Scientist: The site on YjcQ, a protein from Negativicutes, mixes greasy helical surface with polar and charged side chains. How does a binder cover the one without burying the other unpaired?

The target sequence: MNRPTIRRKLWGMIMNNFKLIFRILKYIETCMEYEEFDDDNFTASHFGVSKALFLNILQTLLEAGYISGIKIVTDKCGSDIVLINPHLTLAGMEYLADNTMMKKTYKLLKGIKDITPGA

The starting design, a 93-residue minibinder: MSDKDLKKLIKELKKADSASEIFKILMKYEKENPGFLKKIDPFFLQSVVEIAKAFMDKNEKKEYKDFVKKLSKIRKGSSKAYDAIIKRFEKAL

Structure prediction before any mutation:
């Protein structure tokens, strides 16, 4: 039985949360290169996370002003997203471009794959 | 913030077994390097604190509140991302 304690899982959850933020930003950046947003794959299932975590991260990115064109709607059946024209804001693009800290952090946290070979 | 400092921080956070240890590690780095909490990647900071908050015991709640107050004081003149993150931490108080 190789179950870590709840406390020992803290780091793994920290890593997953931060990786998700980066993966979402890169996904949106990539879609902007193709002039159409791939709605079908912008889902919690695609990112391999719970819907609650996915929506929480989207809310954070929206409130921080890094992404736009996404609305989070909540009713009695739960929360969902409406994709209008998802895109990175100027702040979001600058964060990824000036992202030495984020790239270093992500690589140190684990296994970052270069989605776009940089210049 | 140097690559060496980031590696050291990550090593300490990986060993942390409680929310209290996480808050103490963050405050130690800020004390030793004023402005550290502004220089750390804002979403990495958010990830660390949100997870610690989600798993903190009732007895750790005062320590969390003290951490958020200190962080809020430090962040004057900070970025929009930093402000949004702090606002979300304050909602949990």
């Amino acid at each position: 039985m190789n179950r870590p304690t709840i406390r020992r899982k803290l780091w793994g959850m920290i890593m997953n949360n931060f990786k998700l933020i980066f993966r979402i930003l890169k996904y949106i950046e990539t879609c902007m290169e193709y002039e159409e947003f791939d709605d079908d794959n912008f889902t919690a299932s695609h990112f391999g996370v719970s819907k609650a975590l996915f929506l929480n991260i989207l809310q954070t990115l929206l409130e921080a002003g890094y992404i736009s064109g996404i609305k989070i709607v909540t009713d009695k059946c739960g929360s969902d997203i409406v994709l209008i024209n998802p895109h990175l804001t100027l702040a979001g693009m600058e964060y990824l471009a000036d992202n030495t800290m984020m790239k270093k952090t992500y690589k140190l946290l684990k296994g970052i794959k270069d989605i776009t070979p940089g210049a | 913030m140097s690559d060496k400092d980031l590696k050291k921080l990550i090593k300490e956070l990986k060993k942390a077994d409680s929310a209290s240890e996480i808050f103490k590690i963050l405050m130690k780095y800020e004390k030793e390097n004023p402005g550290f909490l502004k220089k750390i990647d804002p979403f990495f900071l958010q990830s660390v604190v949100e997870i610690a908050k989600a798993f903190m015991d009732k007895n750790e709640k005062k320590e969390y509140k003290d951490f958020v107050k200190k962080l809020s004081k430090i962040r004057k003149g900070s970025s929009k991302a930093y402000d949004a993150i702090i606002k979300r931490f304050e909602k949990a108080l």

Colleague: It lays helices 1, 3 and 5 across the site. However reasonable they seem, all structures and binding effects here are computed, not measured. Each design modifies the incumbent, the best so far. Replaced residues are the binder's, and the partners they touch are the target's.

Scientist: Take I51D. I51, on helix 3, rests against the target's L10, M13 and I14.

Colleague: Predicted affinity decreases sharply, and no reliable bound arrangement emerges. Aspartate probably pays heavily to shed water among hydrocarbon side chains that cannot offset its charge.

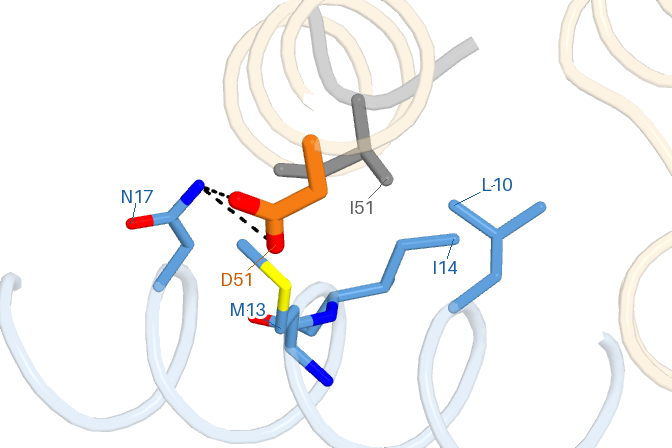
I51D beside target L10, M13 and I14, with the old side chain gray, the new one orange and target residues blue. Here and below, any dashes link polar atoms that lie close in one sampled model; the text goes by what most predictions agree on, which may be fewer bonds.

Scientist: What about S47K? On the same helix, S47 touches N17 and F18, hydrogen bonding to N17 and the F18 backbone.

Colleague: It is strongly disfavored by the calculation, which cannot place the binder with confidence. A long, charged lysine may not fit where serine sits so close to the target's backbone.

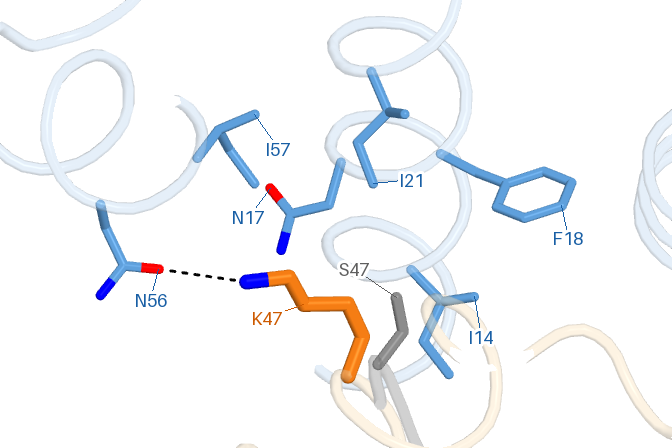
S47K near target N17, F18 and I21.

Scientist: And I22E? I22, on helix 2, only grazes L10 and I14.

Colleague: The predicted effect is strongly negative, with no dependable docking. So little contact hardly explains that. Perhaps glutamate puts charge at a greasy margin or unsettles the binder's own core.

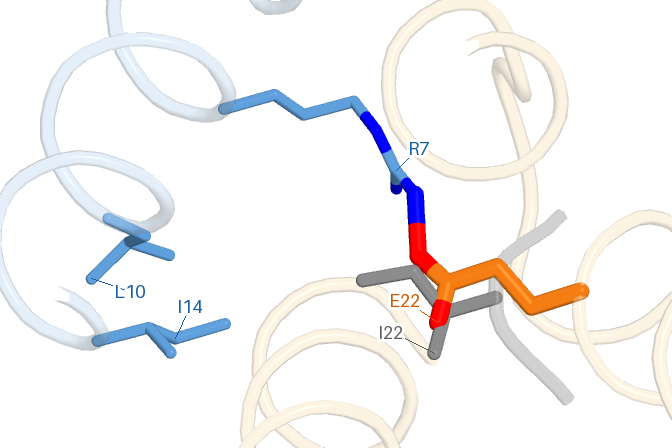
I22E near target R7, L10 and I14.

Scientist: In F44Q, the original helix 3 ring lies against W11, F18, T105 and L109.

Colleague: This design is expected to be a weaker binder. Glutamine hydrogen bonds to T105 and the F18 backbone and reaches M102, but loses W11 and L109. The new bonds apparently cannot repay the lost hydrophobic burial.

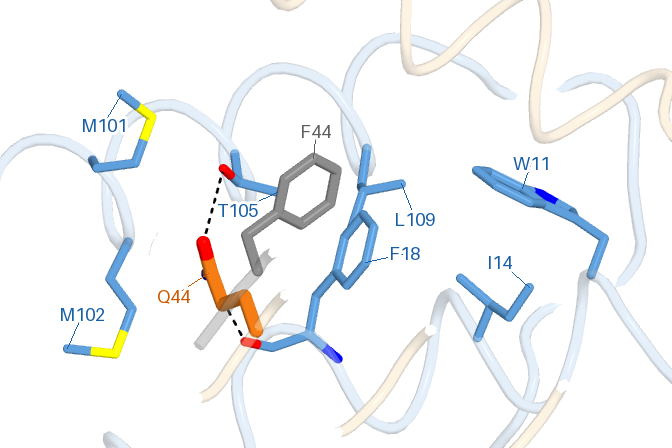
F44Q among target W11, F18, T105 and L109.

Scientist: Its neighbor F43 touches F18, I21, L61, Y66 and Y95. How does F43M fare?

Colleague: It outperforms in silico and becomes the incumbent. Methionine trades L61 for T60 and keeps the other partners, while the binder's Q46 shifts from N17 to T60. A flexible nonpolar chain may follow this pocket better than a rigid ring.

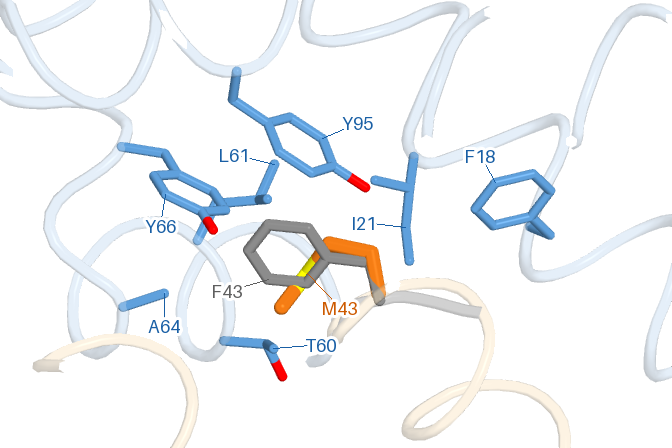
F43M among target F18, I21, T60, Y66 and Y95.

Scientist: With Q46 now leaning on T60, what does Q46N do?

Colleague: Predicted affinity increases, so it is carried forward with M43. Asparagine only brushes I21 and T60, and the binder's R88 loses a hydrogen bond to N56. The contacts don't explain the gain, though a shorter amide might be easier to accommodate.

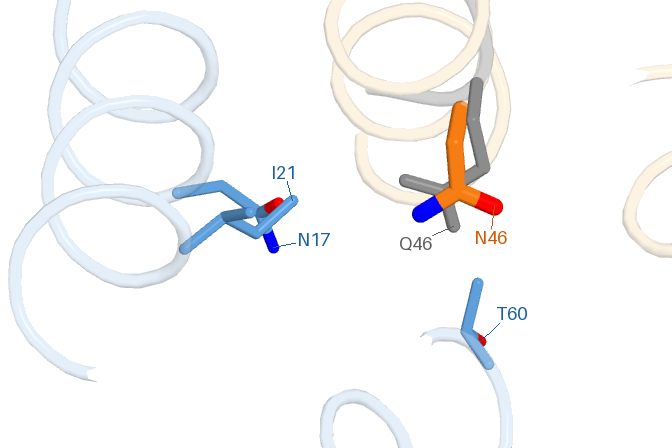
Q46N near target N17, I21 and T60.

Scientist: Consider P42Y+A84F. P42 skims Y66, and A84, on helix 5, meets E63.

Colleague: The pair underperforms badly in silico. Tyrosine still only skims Y66, while phenylalanine spreads over T60, E63 and A64, and the binder's R88 loses Q59. The ring might crowd helix 5, or losing proline might disturb helix 3; the two cannot be separated.

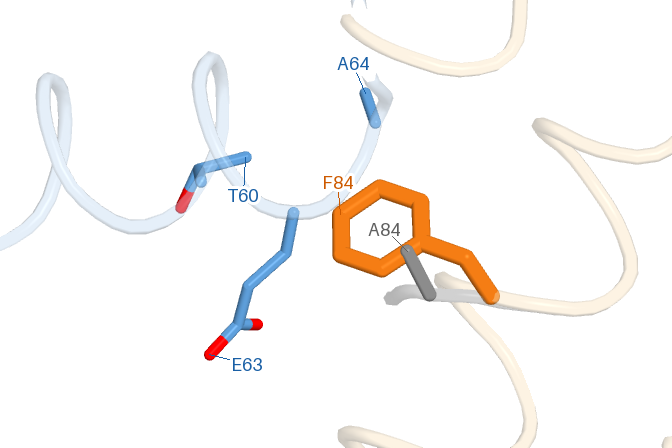
A84F against target T60, E63 and A64.

Scientist: What of F44Q+R88H? F44 has the same partners as before. R88, on helix 5, touches Q59, hydrogen bonds to T60 and forms a salt bridge with E63.

Colleague: The predicted effect is large and negative. Glutamine touches just F18 and M102, and histidine hardly reaches N56 and E63. F44Q already hurts alone in an earlier design, and a short, mostly neutral histidine plausibly adds to the damage by giving up the salt bridge.

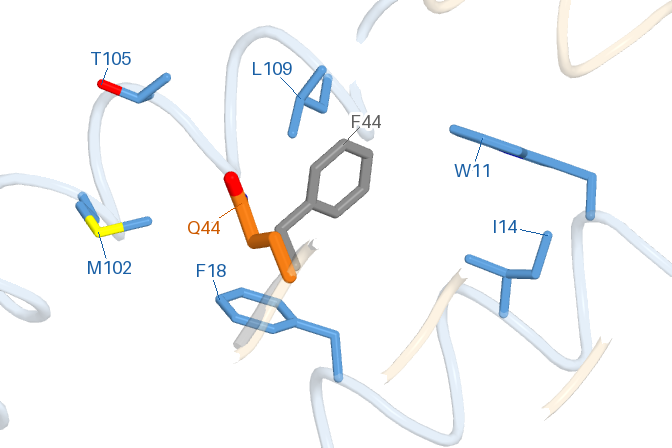
F44Q near target W11, F18, M102 and L109.

Scientist: Then A19L+D41E. A19, on helix 2, lightly touches L10. The loop residue D41 contacts F18, Y95, M101 and M102, hydrogen bonding to Y95 and the M102 backbone.

Colleague: A much weaker binder is expected. Leucine settles against L10, and glutamate keeps the same neighbors but loses the backbone bond. Its extra methylene may spoil that geometry, although the larger leucine could also be responsible.

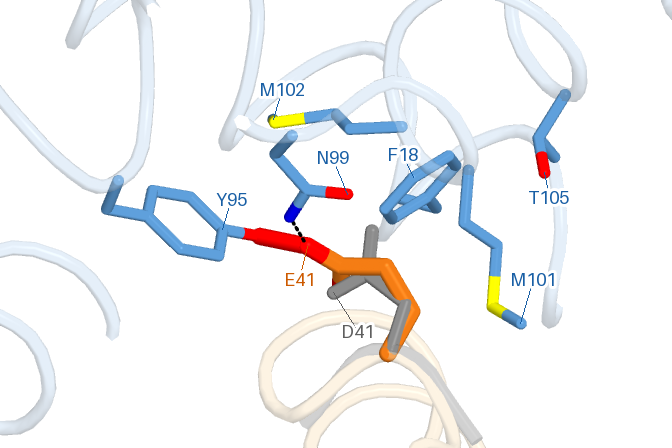
D41E beside target F18, Y95, M101 and M102.

Scientist: Suppose S47K goes into the present incumbent, where serine still bonds to N17 and the F18 backbone.

Colleague: Predicted affinity again decreases steeply. This time lysine is placed, hydrogen bonding to N17 and N56, but it leaves F18, and the binder's F44 loses W11. That suggests a side chain too long for its slot, whatever bonds its tip finds.

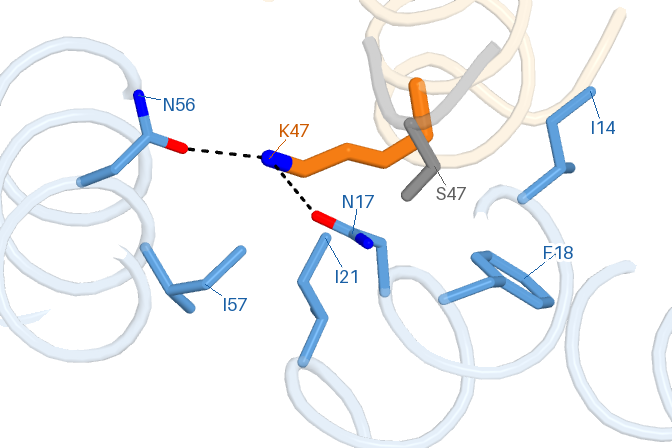
S47K near target N17, F18 and N56.

Scientist: How about I40L, where the loop isoleucine just grazes M101?

Colleague: The predicted effect is neutral, and the incumbent stays. Leucine grazes M101 too, so exchanging these isomers at the rim seems to matter little.

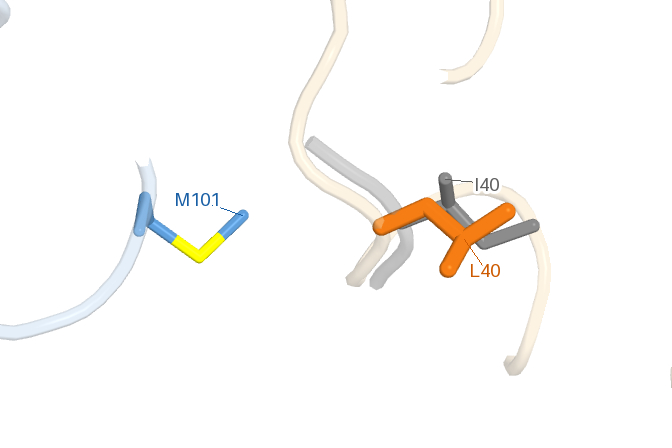
I40L beside target M101.

Scientist: In M43F+N46K, methionine starts among F18, I21, T60, Y66 and Y95, and asparagine brushes I21 and T60.

Colleague: The calculation disfavors it. Phenylalanine gains L61 and A64 but loses F18. Lysine touches T60 and bonds to N56, while the binder's R88 loses its bond to T60. Undoing the earlier methionine gain probably contributes, leaving lysine's share uncertain.

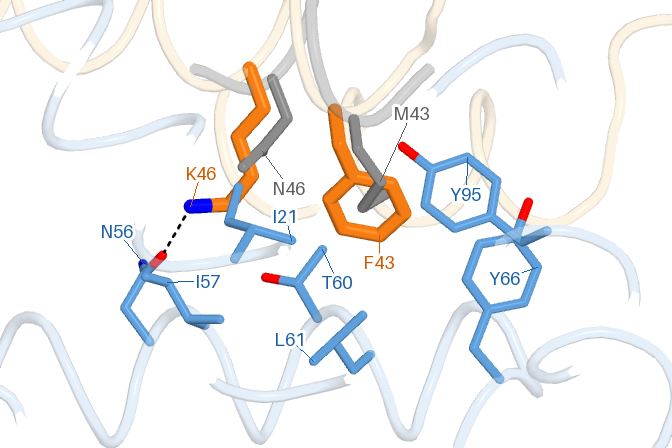
M43F+N46K near target I21, N56, T60, Y66 and Y95.

Scientist: What happens with I22W+F55M? I22 now rests on L10, and F55, on helix 3, covers L10 and M13.

Colleague: It underperforms by a wide margin in silico. Tryptophan adds I14 and methionine keeps both partners, but the binder's F44 loses W11. Tryptophan's bulk may shift the helices, or methionine may cover the patch less well than a ring.

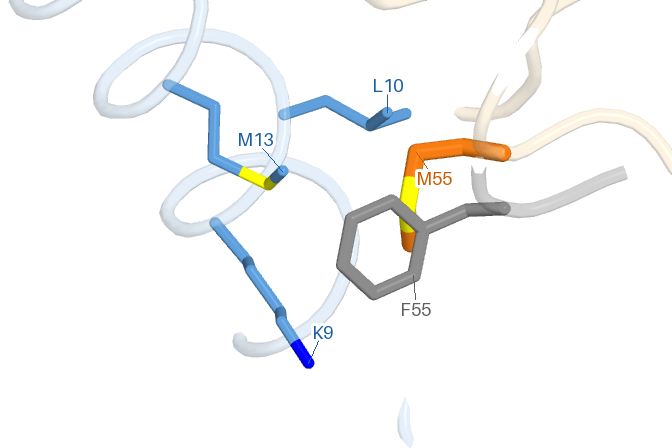
F55M beside target K9, L10 and M13.

Scientist: Take S47T+I51A. Serine has its bonds to N17 and the F18 backbone, and isoleucine touches L10, M13, I14 and N17.

Colleague: This is expected to be a stronger binder, and both replacements enter the incumbent. Threonine lies against N17 and F18 without those bonds, and alanine keeps M13 and I14. The binder's F44 trades W11 for I14, and its D17 gains R3 and R7. Helix 3 may be seating more comfortably, though neither replacement can be credited alone.

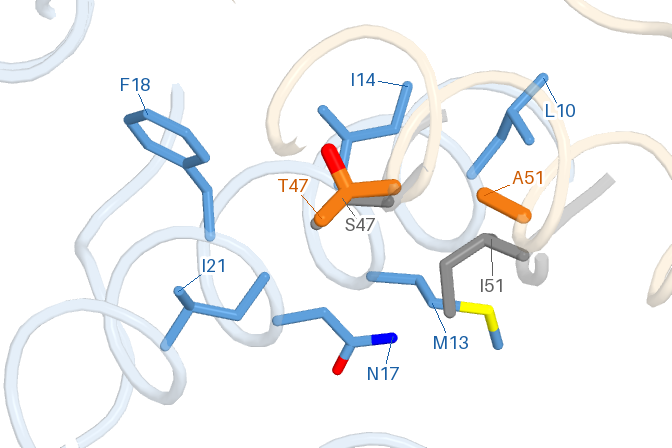
S47T+I51A facing target M13, I14, N17 and F18.

Scientist: And K39W+F55Q? K39, in a loop, skims M101, while F55 now spans I6, K9, L10 and M13.

Colleague: The pair is heavily disfavored by the calculation. Tryptophan leans on M101, which the binder's M1 loses, and glutamine retains only L10 and M13. A polar amide likely suits that greasy patch poorly, but tryptophan may share the blame.

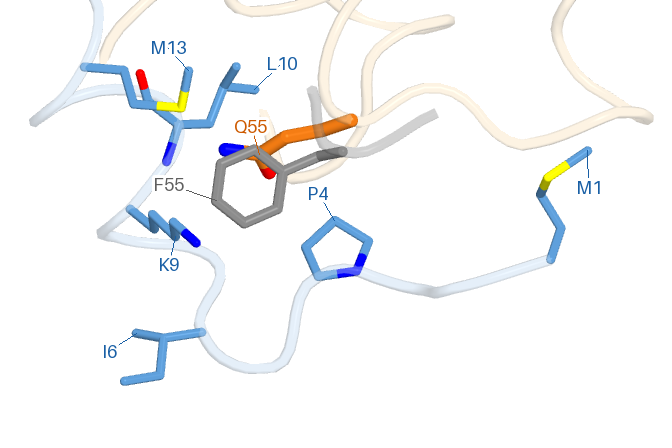
F55Q near target I6, K9, L10 and M13.

Scientist: In V48W+K80R, the helix 3 valine touches I14, and the helix 5 lysine touches A64 and G65.

Colleague: Predicted affinity decreases greatly. Tryptophan reaches L10, W11 and I14, and arginine adds a bond to the E63 backbone. Yet the binder's D17 loses R7, and its D41 loses the M102 backbone bond. The added bulk may pry other contacts apart, though neither replacement is isolated.

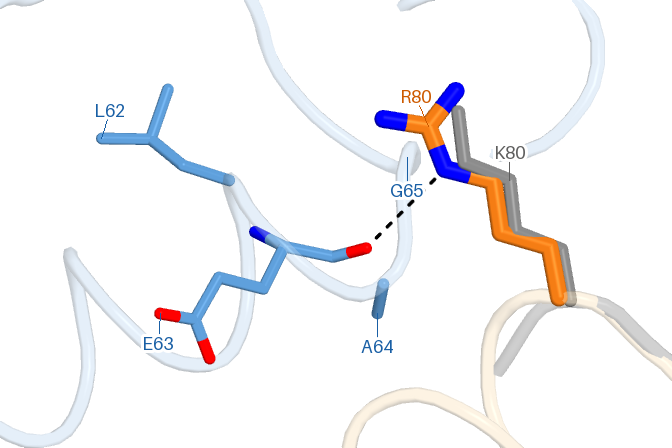
K80R beside target E63, A64 and G65.

Scientist: What about L6K? That helix 1 leucine lies against T105 and L108.

Colleague: The predicted effect is negative. Lysine leaves both for M101, while the binder's K7 loses L108 and its I10 loses L109. Charge here seems to loosen helix 1 from a largely nonpolar strip.

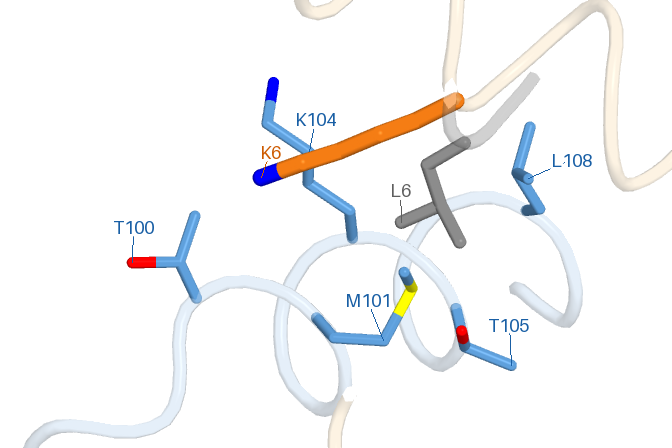
L6K near target M101, T105 and L108.

Scientist: Consider A16E+F55L. The loop residue A16 grazes R7 and L10, and F55 spans I6, K9, L10 and M13.

Colleague: It underperforms in silico. Glutamate makes only glancing contact, with no salt bridge to R7, and leucine gives up I6. Shorter reach at 55 is a plausible cause, but glutamate's contribution is unknown.

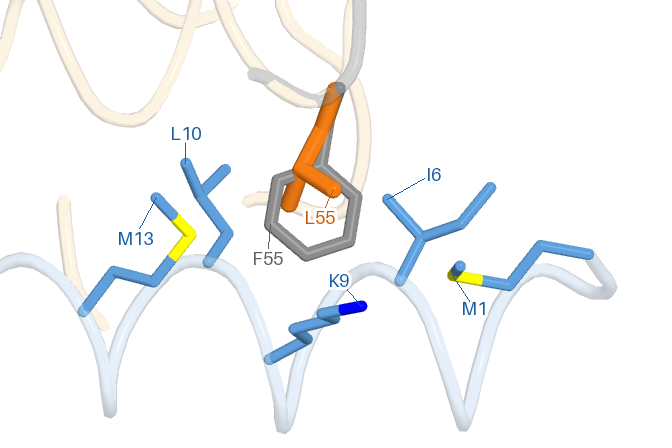
F55L near target I6, K9, L10 and M13.

Scientist: And A51L, where alanine meets M13 and I14?

Colleague: Weaker binding is expected. Leucine adds N17, but the binder's D17 loses R3 and R7, and its D41 loses the M102 backbone bond. With aspartate also disfavored here, the position appears to prefer something both small and nonpolar.

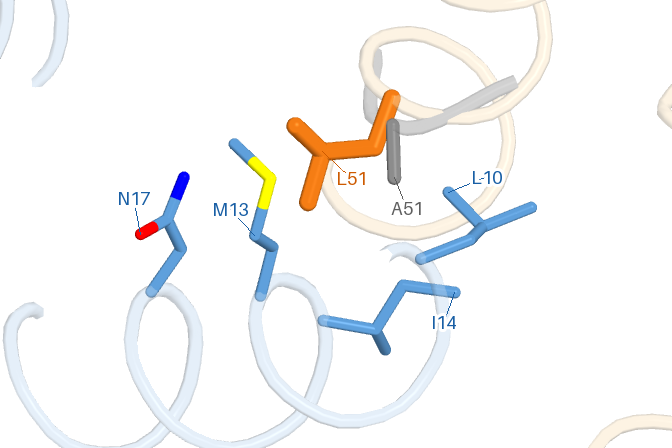
A51L beside target M13, I14 and N17.

Scientist: Which design comes out best overall?

Colleague: The one carrying F43M+Q46N+S47T+I51A. It is expected to be a far stronger binder than the start, and its interface is modelled with confidence.

Its sequence: MSDKDLKKLIKELKKADSASEIFKILMKYEKENPGFLKKIDPMFLNTVVEAAKAFMDKNEKKEYKDFVKKLSKIRKGSSKAYDAIIKRFEKAL

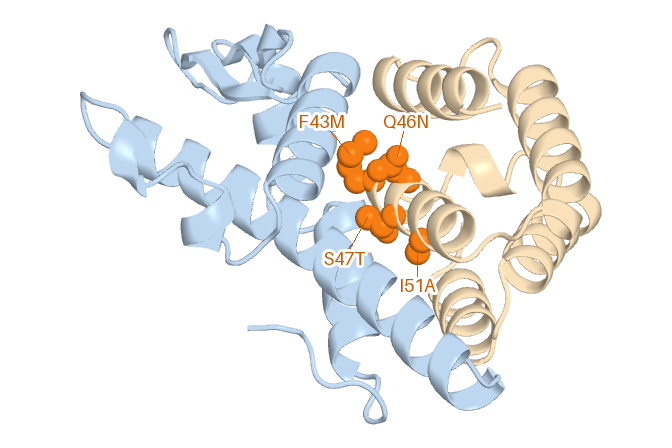
The final complex, with the target pale blue, the binder pale orange and side chains that differ from the start as orange spheres.

Scientist: So what does this target want from a binder?

Colleague: The predictions favor a nonpolar helix 3 face with carefully matched sizes. That means flexible methionine at 43 against the target's I21, Y66 and Y95, phenylalanine at 44 against F18 and L109, and compact residues at 46, 47 and 51, here asparagine, threonine and alanine. They also favor leucine at 6 against T105 and L108. Phenylalanine at 55, aspartate at 41 bonding to Y95 and the M102 backbone, and arginine at 88 pairing with E63 look worth keeping, though that evidence comes only from paired replacements.

They disfavor charge at binder positions 6, 22, 47 and 51, glutamine at 44 and extra bulk at 51. Every pair that adds a tryptophan also fares poorly. In these predictions, a new contact or hydrogen bond seldom helps when it costs the fit elsewhere.